The target is an F5/8 type C domain-containing protein from Actinomycetes, possibly a single domain of it.

Target sequence: MASGASCTVNVTFTPSATGTRTGTLSVASDDPAGPLTVALTGTGGSAPVTNLAQGRPVTETSHTDVYGAGNAVDGNAGTYWESAGNAFPQSITVDLGSSVAVGRVVMKLPPSAAWGARTQTVAVLGSTDGTSYTTVSGAAPRAFDPATGNLATITFPATTRRYLRLTFTANTGWPAGQLSEFEVYAQ

Starting binder sequence: SIQEFLRENKELINKPLKFITPAGKEVEGIITVASVSEDGKYENPKLKVGKAEYSVKGIAFNEETNSYRIRLADANGVQFSFVFKL

Computed backbone of the complex, before any changes:
């Protein structure tokens, strides 16, 4: 078989306790982009955990090429939004459809070592009317490391918002805001 | 388009080129095609880097940086792009 051959790895993730559990699957390879990693996440417990942002309307301040904001809410961590380059700040905003209690955002990048570890400086803002935004979680470095699943979780005291906005002001790996999933949870 | 790029740069097929990965690393890669159809279509273009092989999904030129972005997917459909100059 020539270089670039593929294989299939069957993966099962079974959370053993309540709450959000995470794990990482790493597949060693000679890929020049580095080892392939896959973030695993699951929720144990009796309460439903629903990503309130999946499939919701989303807007952006910009995007590059074909990497539009819809890729951040399609439920596929292998697709991504990328803002215009060298033009921070950049934002992506999801409309949750109604004012709901939210307490956690999970940001993902594609689960591939090709992405390399990076830190994005991101603030979470929220709104009830779509025009007046206030800070939910202040700008802070958020680490994305493909070795540990290429995701960053932001928790905050529950707040009732219809719109959530991620505002990106820096990225140590690439001069743009980048996001493969914008997940929103009640807790 | 990738078809326009390949028609205008057919001498680059199967030749080493330098690319910048999303990890910021410089790698050497080779653009290949499976065949050229009777009407001149370049079939199934791929980018080979060492043993790795990626499907080429498209290409865009950035006039501000005078560089190309080649759109790629791995066998699992995970997307990324490399940047290169001619």
């Amino acid at each position: 078989m020539a270089s670039g051959a593929s294989c299939t790895v069957n993966v099962t993730f079974t959370p053993s306790a309540t709450g959000t559990r995470t794990g990482t699957l790493s597949v060693a390879s000679d890929d020049p982009a580095g080892p392939l990693t896959v973030a695993l996440t699951g929720t144990g417990g009796s309460a439903p955990v629903t990503n309130l942002a999946q499939g919701r309307p989303v807007t952006e301040t910009s995007h590059t090429d074909v990497y539009g904001a819809g890729n951040a809410v399609d439920g596929n961590a292998g697709t991504y939004w990328e803002s215009a380059g060298n033009a921070f700040p950049q934002s992506i905003t999801v409309d949750l459809g109604s004012s709901v209690a939210v307490g956690r955002v999970v940001m993902k990048l594609p689960p591939s070592a090709a992405w390399g570890a990076r830190t994005q400086t991101v603030a979470v803002l929220g709104s009830t009317d779509g025009t007046s935004y206030t800070t939910v979680s202040g700008a802070a470095p958020r680490a994305f490391d493909p070795a540990t699943g290429n995701l960053a979780t932001i928790t905050f005291p529950a707040t009732t918002r219809r719109y959530l906005r991620l505002t990106f002001t820096a990225n140590t790996g690439w001069p743009a805001g980048q996001l493969s999933e914008f997940e929103v949870y009640a807790q | 388009s990738i078809q326009e790029f390949l028609r205008e740069n057919k001498e680059l097929i199967n030749k080493p080129l330098k690319f910048i990965t999303p990890a910021g690393k410089e790698v050497e890669g080779i653009i290949t095609v499976a065949s050229v159809s009777e009407d001149g279509k370049y079939e199934n273009p791929k980018l080979k880097v060492g043993k790795a092989e990626y499907s080429v999904k498209g290409i865009a030129f950035n006039e501000e940086t005078n560089s190309y972005r080649i759109r790629l997917a791995d066998a699992n459909g995970v997307q990324f792009s490399f940047v290169f100059k001619l």

All structures and effects here come from comparing computer predictions of the complex, and none is measured.

The first mutant is Ala75Leu, in a binder loop where alanine has no lasting contact with the target. Predicted binding is about the same, so the starting design remains the template, the best design so far. Leucine finds no steady partner either, which probably explains the tie, although binder Arg69 now touches target Tyr67.

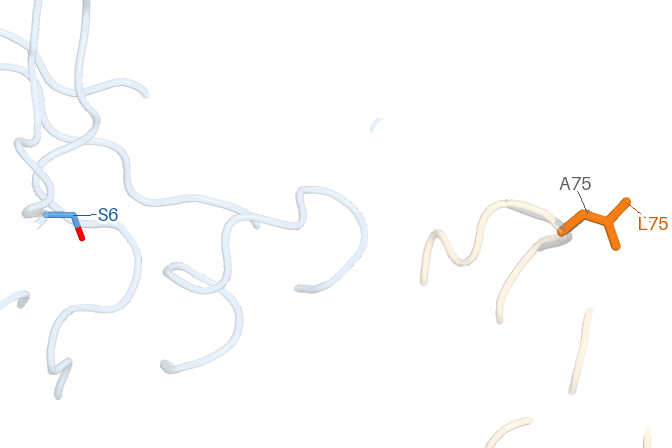
Ala75Leu with target Ser6, showing the old side chain in gray, the new one in orange and the target in blue. Dashes in these pictures mark polar contacts in a single prediction; the description keeps to bonds found in a majority of the models.

Phe80Met replaces a ring in binder strand 8 that rests on target Ala114 and Trp115, both in a helix. The mutant comes out far ahead in the prediction and becomes the template. Methionine keeps only the Ala114 contact, while neighboring binder Ser81 gains one with target Tyr67. A slimmer, flexible side chain may let the strand settle better.

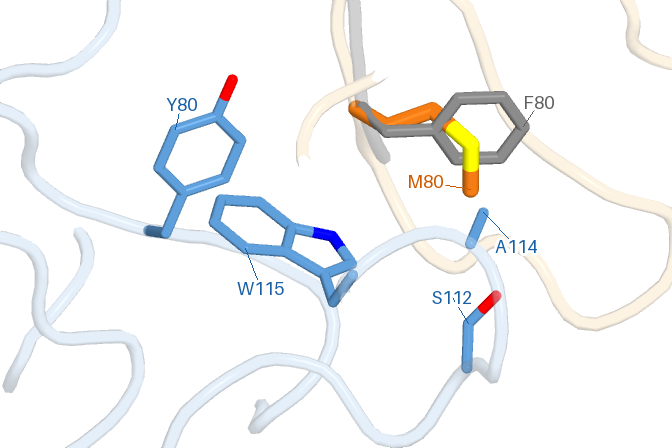
Phe80Met with target Tyr80, Ser112, Ala114 and Trp115.

In binder strand 7, Arg69Tyr changes an arginine that lies against target Asp65 and forms a salt bridge with target Glu82. Predicted affinity is lower, and arginine stays. Tyrosine touches target Thr64 instead; binder Ser81 gains a hydrogen bond to target Tyr67, and binder Val78 leaves target Gly78. The likely cost is the loss of a positive charge beside two acidic residues.

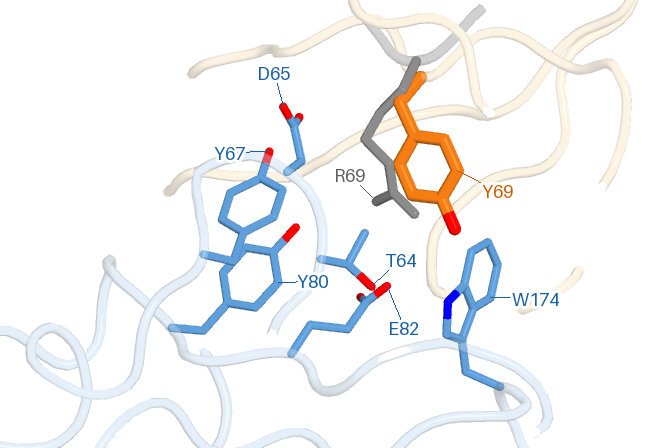
Arg69Tyr with target residues including Thr64, Asp65 and Glu82.

Met80Leu exchanges the binder methionine that sits on target Ala114. The two designs are about level in the prediction, and methionine is kept. Leucine leans on target Trp115 instead, suggesting that either nonaromatic, hydrophobic side chain can suit this patch.

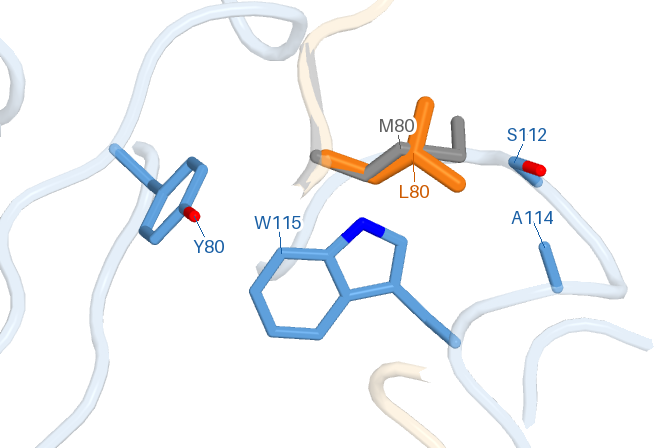
Met80Leu with target Tyr80, Ser112, Ala114 and Trp115.

Ala23Ser alters a binder loop residue whose backbone hydrogen-bonds to that of target Ala114. The replacement is expected to leave affinity much as it is and is not carried forward. Serine hydrogen-bonds to the backbone of target Ala114 and Gly116, while binder Val78 loses touch with target Pro110. The new bonds may only repay the cost of taking a hydroxyl out of water.

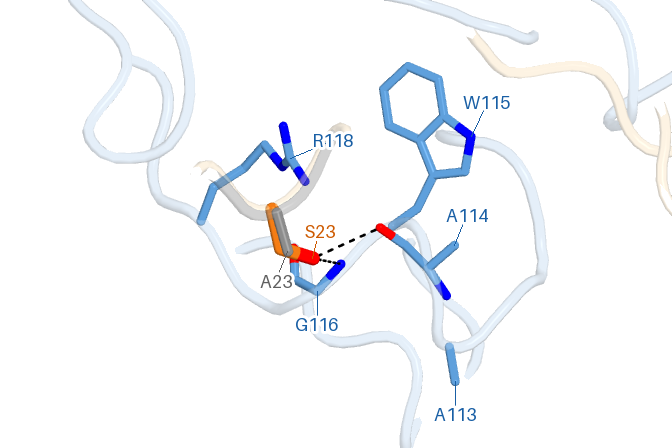
Ala23Ser with target residues including Ala114, Gly116 and Arg118.

Ser81Ile, in binder strand 8, replaces a serine that touches target Tyr67 and hydrogen-bonds to target Tyr80. Predicted binding is weaker, so serine remains. Isoleucine still meets Tyr67, as binder Arg71 now does, but cannot make the hydrogen bond. Binder Ile20, Arg69 and Val78 also lose their packing against target Trp174, Asp65 and Gly78, respectively, so the branched side chain may be shifting the binder's seat.

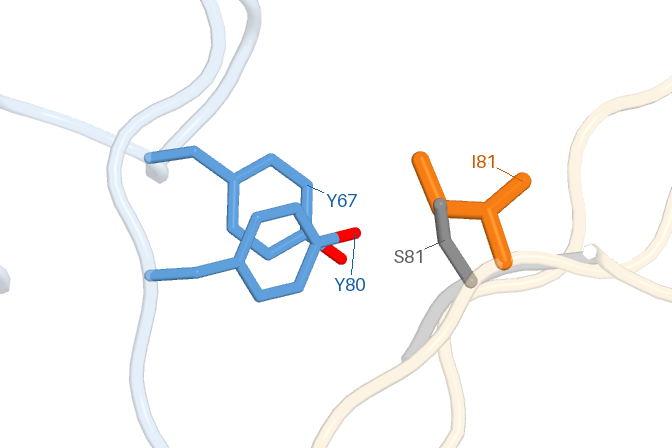
Ser81Ile with target Tyr67 and Tyr80.

Asp74Tyr changes an aspartate in binder strand 7 that only grazes target Ser112. By the model, this mutant is far less likely to bind, and it is dropped. The prediction cannot place it on the target with confidence, so there are no new contacts to interpret. Aspartate may support the binder's local shape, or tyrosine may not fit.

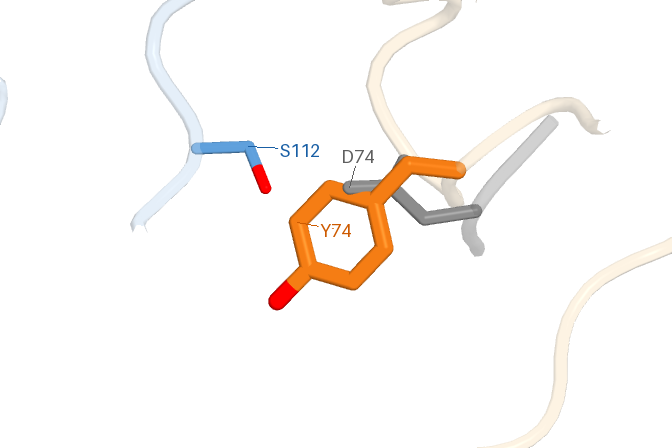
Asp74Tyr laid onto the template's pose, with target Ser112.

Ala23Gln puts a longer side chain on the binder loop residue that pairs with the backbone of target Ala114. It comes out behind in the prediction, and alanine stays. Glutamine rests on target Gly116, but the backbone bond is gone and binder Val78 leaves target Pro111. Since serine is tolerated, the loop probably needs a small residue to approach closely.

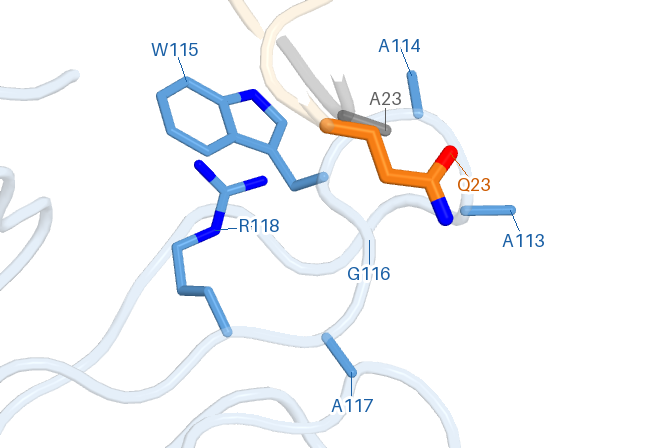
Ala23Gln with target Ala113 through Arg118.

Met80Tyr places a phenol ring where the binder's methionine touches target Ala114. This is expected to reduce affinity, so the template is unchanged. Tyrosine contacts target Ser112, Ala114 and Trp115 and hydrogen-bonds to Ser112, while binder Val78 loses target Pro111. Both aromatic residues trail methionine and leucine does not, which suggests that a ring's bulk costs more here than its extra contacts return.

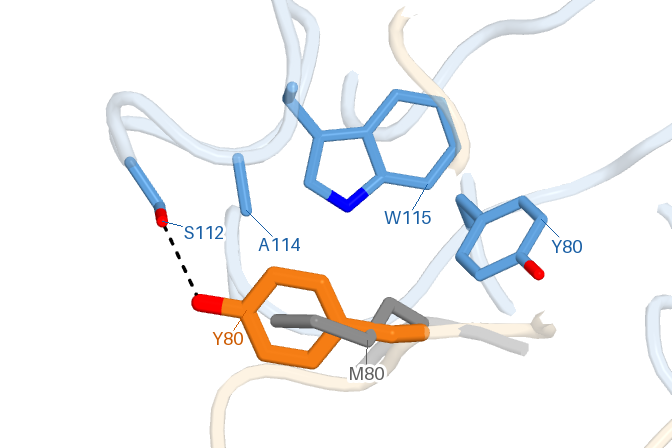
Binder Met80Tyr with the target's Tyr80, Ser112, Ala114 and Trp115.

Val78Tyr enlarges a residue in binder strand 8 that lies against target Gly78, Pro110 and Pro111. Predicted affinity is higher, and this mutant becomes the template. Tyrosine keeps Gly78 and Pro111 and trades Pro110 for target Ser112. Reaching farther along this target loop may be what helps.

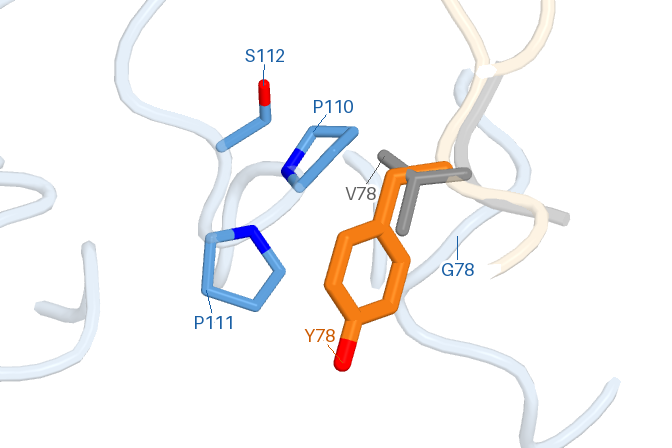
Val78Tyr with target Gly78, Pro110, Pro111 and Ser112.

Next along the binder strand, Gln79Glu gives a negative charge to a residue that contacts target Gly78, Thr79 and Tyr80. Its backbone also hydrogen-bonds to the Gly78 backbone and to target Trp115. Predicted binding hardly moves, and glutamine is retained. Glutamate preserves all these contacts, so shape and backbone pairing appear to matter more than charge.

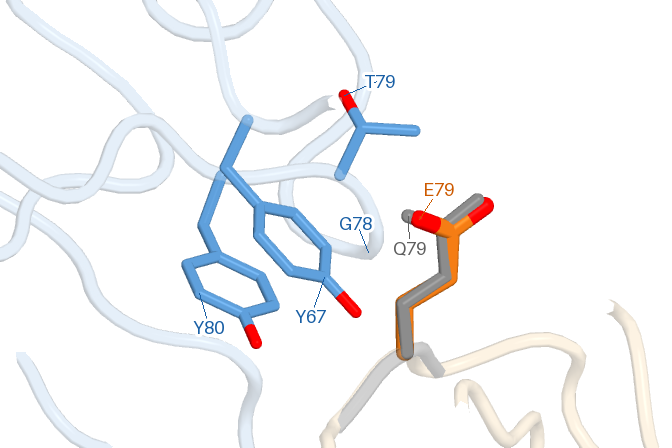
Gln79Glu with target Tyr67, Gly78, Thr79 and Tyr80.

Tyr78Asn substitutes a small amide for the binder ring that covers target Gly78, Pro111 and Ser112. The mutant is about as likely to bind, by the model, and tyrosine stays. Asparagine touches target Pro110, Pro111 and Ser112. A ring therefore seems unnecessary, and the useful feature may be the Ser112 contact, which both residues make and valine lacks.

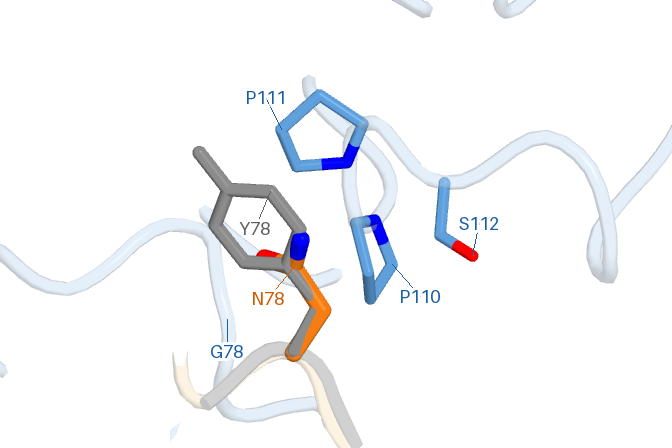
Tyr78Asn with target Gly78, Pro110, Pro111 and Ser112.

Phe82Ile replaces a phenylalanine in binder strand 8 that has no consistent contact with the target. Predicted binding is far weaker, and phenylalanine is kept. Isoleucine has no such contact either. Binder Met80 gains target Trp115 and the backbone of binder Ser81 bonds to target Tyr80, so the contacts do not explain the drop. The ring may brace the binder's own fold behind this strand.

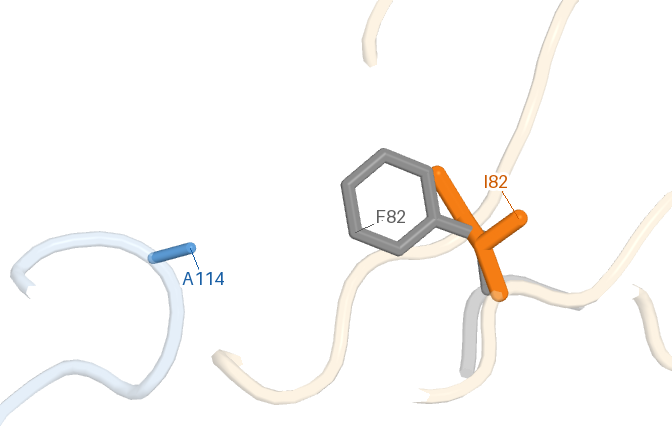
Phe82Ile with target Ala114.

Thr21Ser removes a methyl group from a residue in binder strand 1 that just brushes target Ala114 and Trp174. The replacement is expected to enhance affinity and joins the template. Serine itself only skims Trp174, but binder Pro22 and Tyr54 now both rest on Ala114. The benefit is probably indirect, with the smaller residue letting others close in.

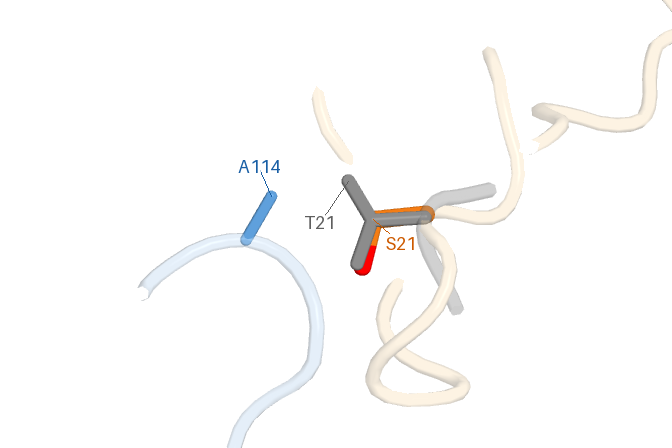
Thr21Ser with target Ala114.

In binder strand 6, Tyr54Ile replaces the tyrosine that now meets target Ala114. Predicted affinity is essentially unchanged, and the template keeps tyrosine. Isoleucine makes no lasting contact with the target, which suggests that the tyrosine's contact contributes little.

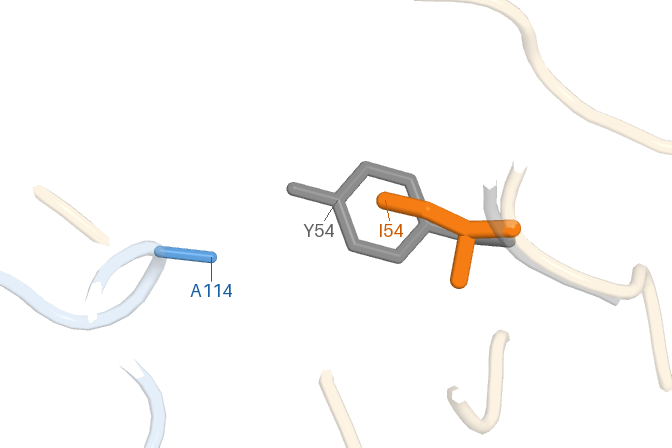
Tyr54Ile with target Ala114.

Gln79Tyr replaces the binder glutamine that lies along target Gly78, Thr79 and Tyr80, with backbone bonds to target Gly78 and Trp115. The mutant falls behind in the prediction and is set aside. Tyrosine keeps both bonds and the Thr79 and Tyr80 contacts but no longer packs against Gly78, while binder Asp74 gains a hydrogen bond to target Ser112. The ring probably fits less snugly than the slimmer glutamine or glutamate.

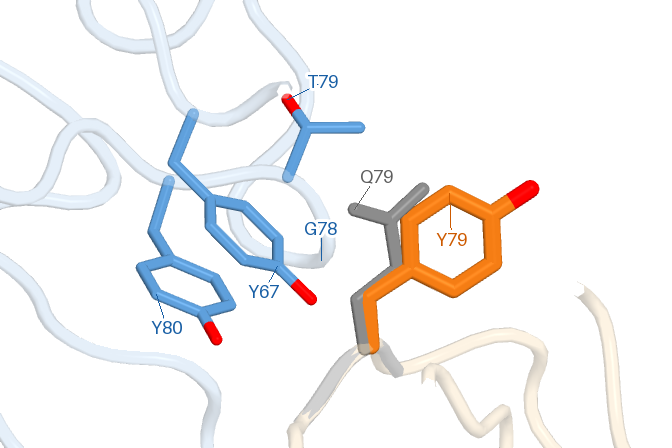
Gln79Tyr with target Tyr67, Gly78, Thr79 and Tyr80.

The best design overall carries Thr21Ser, Val78Tyr and Phe80Met. It comes out far ahead of the start in the prediction, with a confidently modeled interface.

Final binder sequence: SIQEFLRENKELINKPLKFISPAGKEVEGIITVASVSEDGKYENPKLKVGKAEYSVKGIAFNEETNSYRIRLADANGYQMSFVFKL

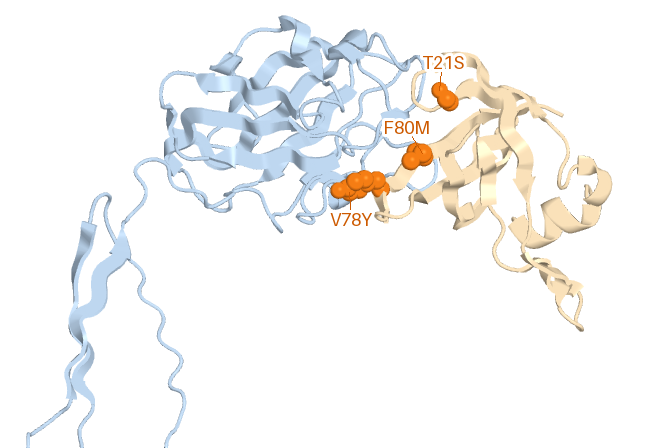
The whole final complex, with the target in pale blue, the binder in pale orange and side chains that differ from the start as orange spheres.

The predictions favor a binder whose strand 8 lies closely along the target. On that strand they prefer tyrosine or asparagine at 78, reaching target Ser112; glutamine or glutamate at 79, with its backbone bonded to target Gly78 and Trp115; methionine or leucine at 80, by target Ala114 and Trp115; and serine at 81, against target Tyr67.

Around it, binder Arg69 and Arg71 supply positive charge for target Glu82 and Asp65, and hydrophobic binder Ile20 and Val83 cover target Trp174, though of these four only Arg69 is varied. The model also favors serine at binder position 21 and alanine or serine at 23, flanking Pro22, which rests on target Ala114 and Trp115 and bonds through its backbone to target Arg118.

In the binder, the predictions argue against aromatic rings at 79 and 80, bulkier side chains at 23 and 81, and giving up the charge at 69. They also favor keeping Asp74 and Phe82: both have little or no contact with the target, yet the one replacement tried at each sharply lowers predicted affinity.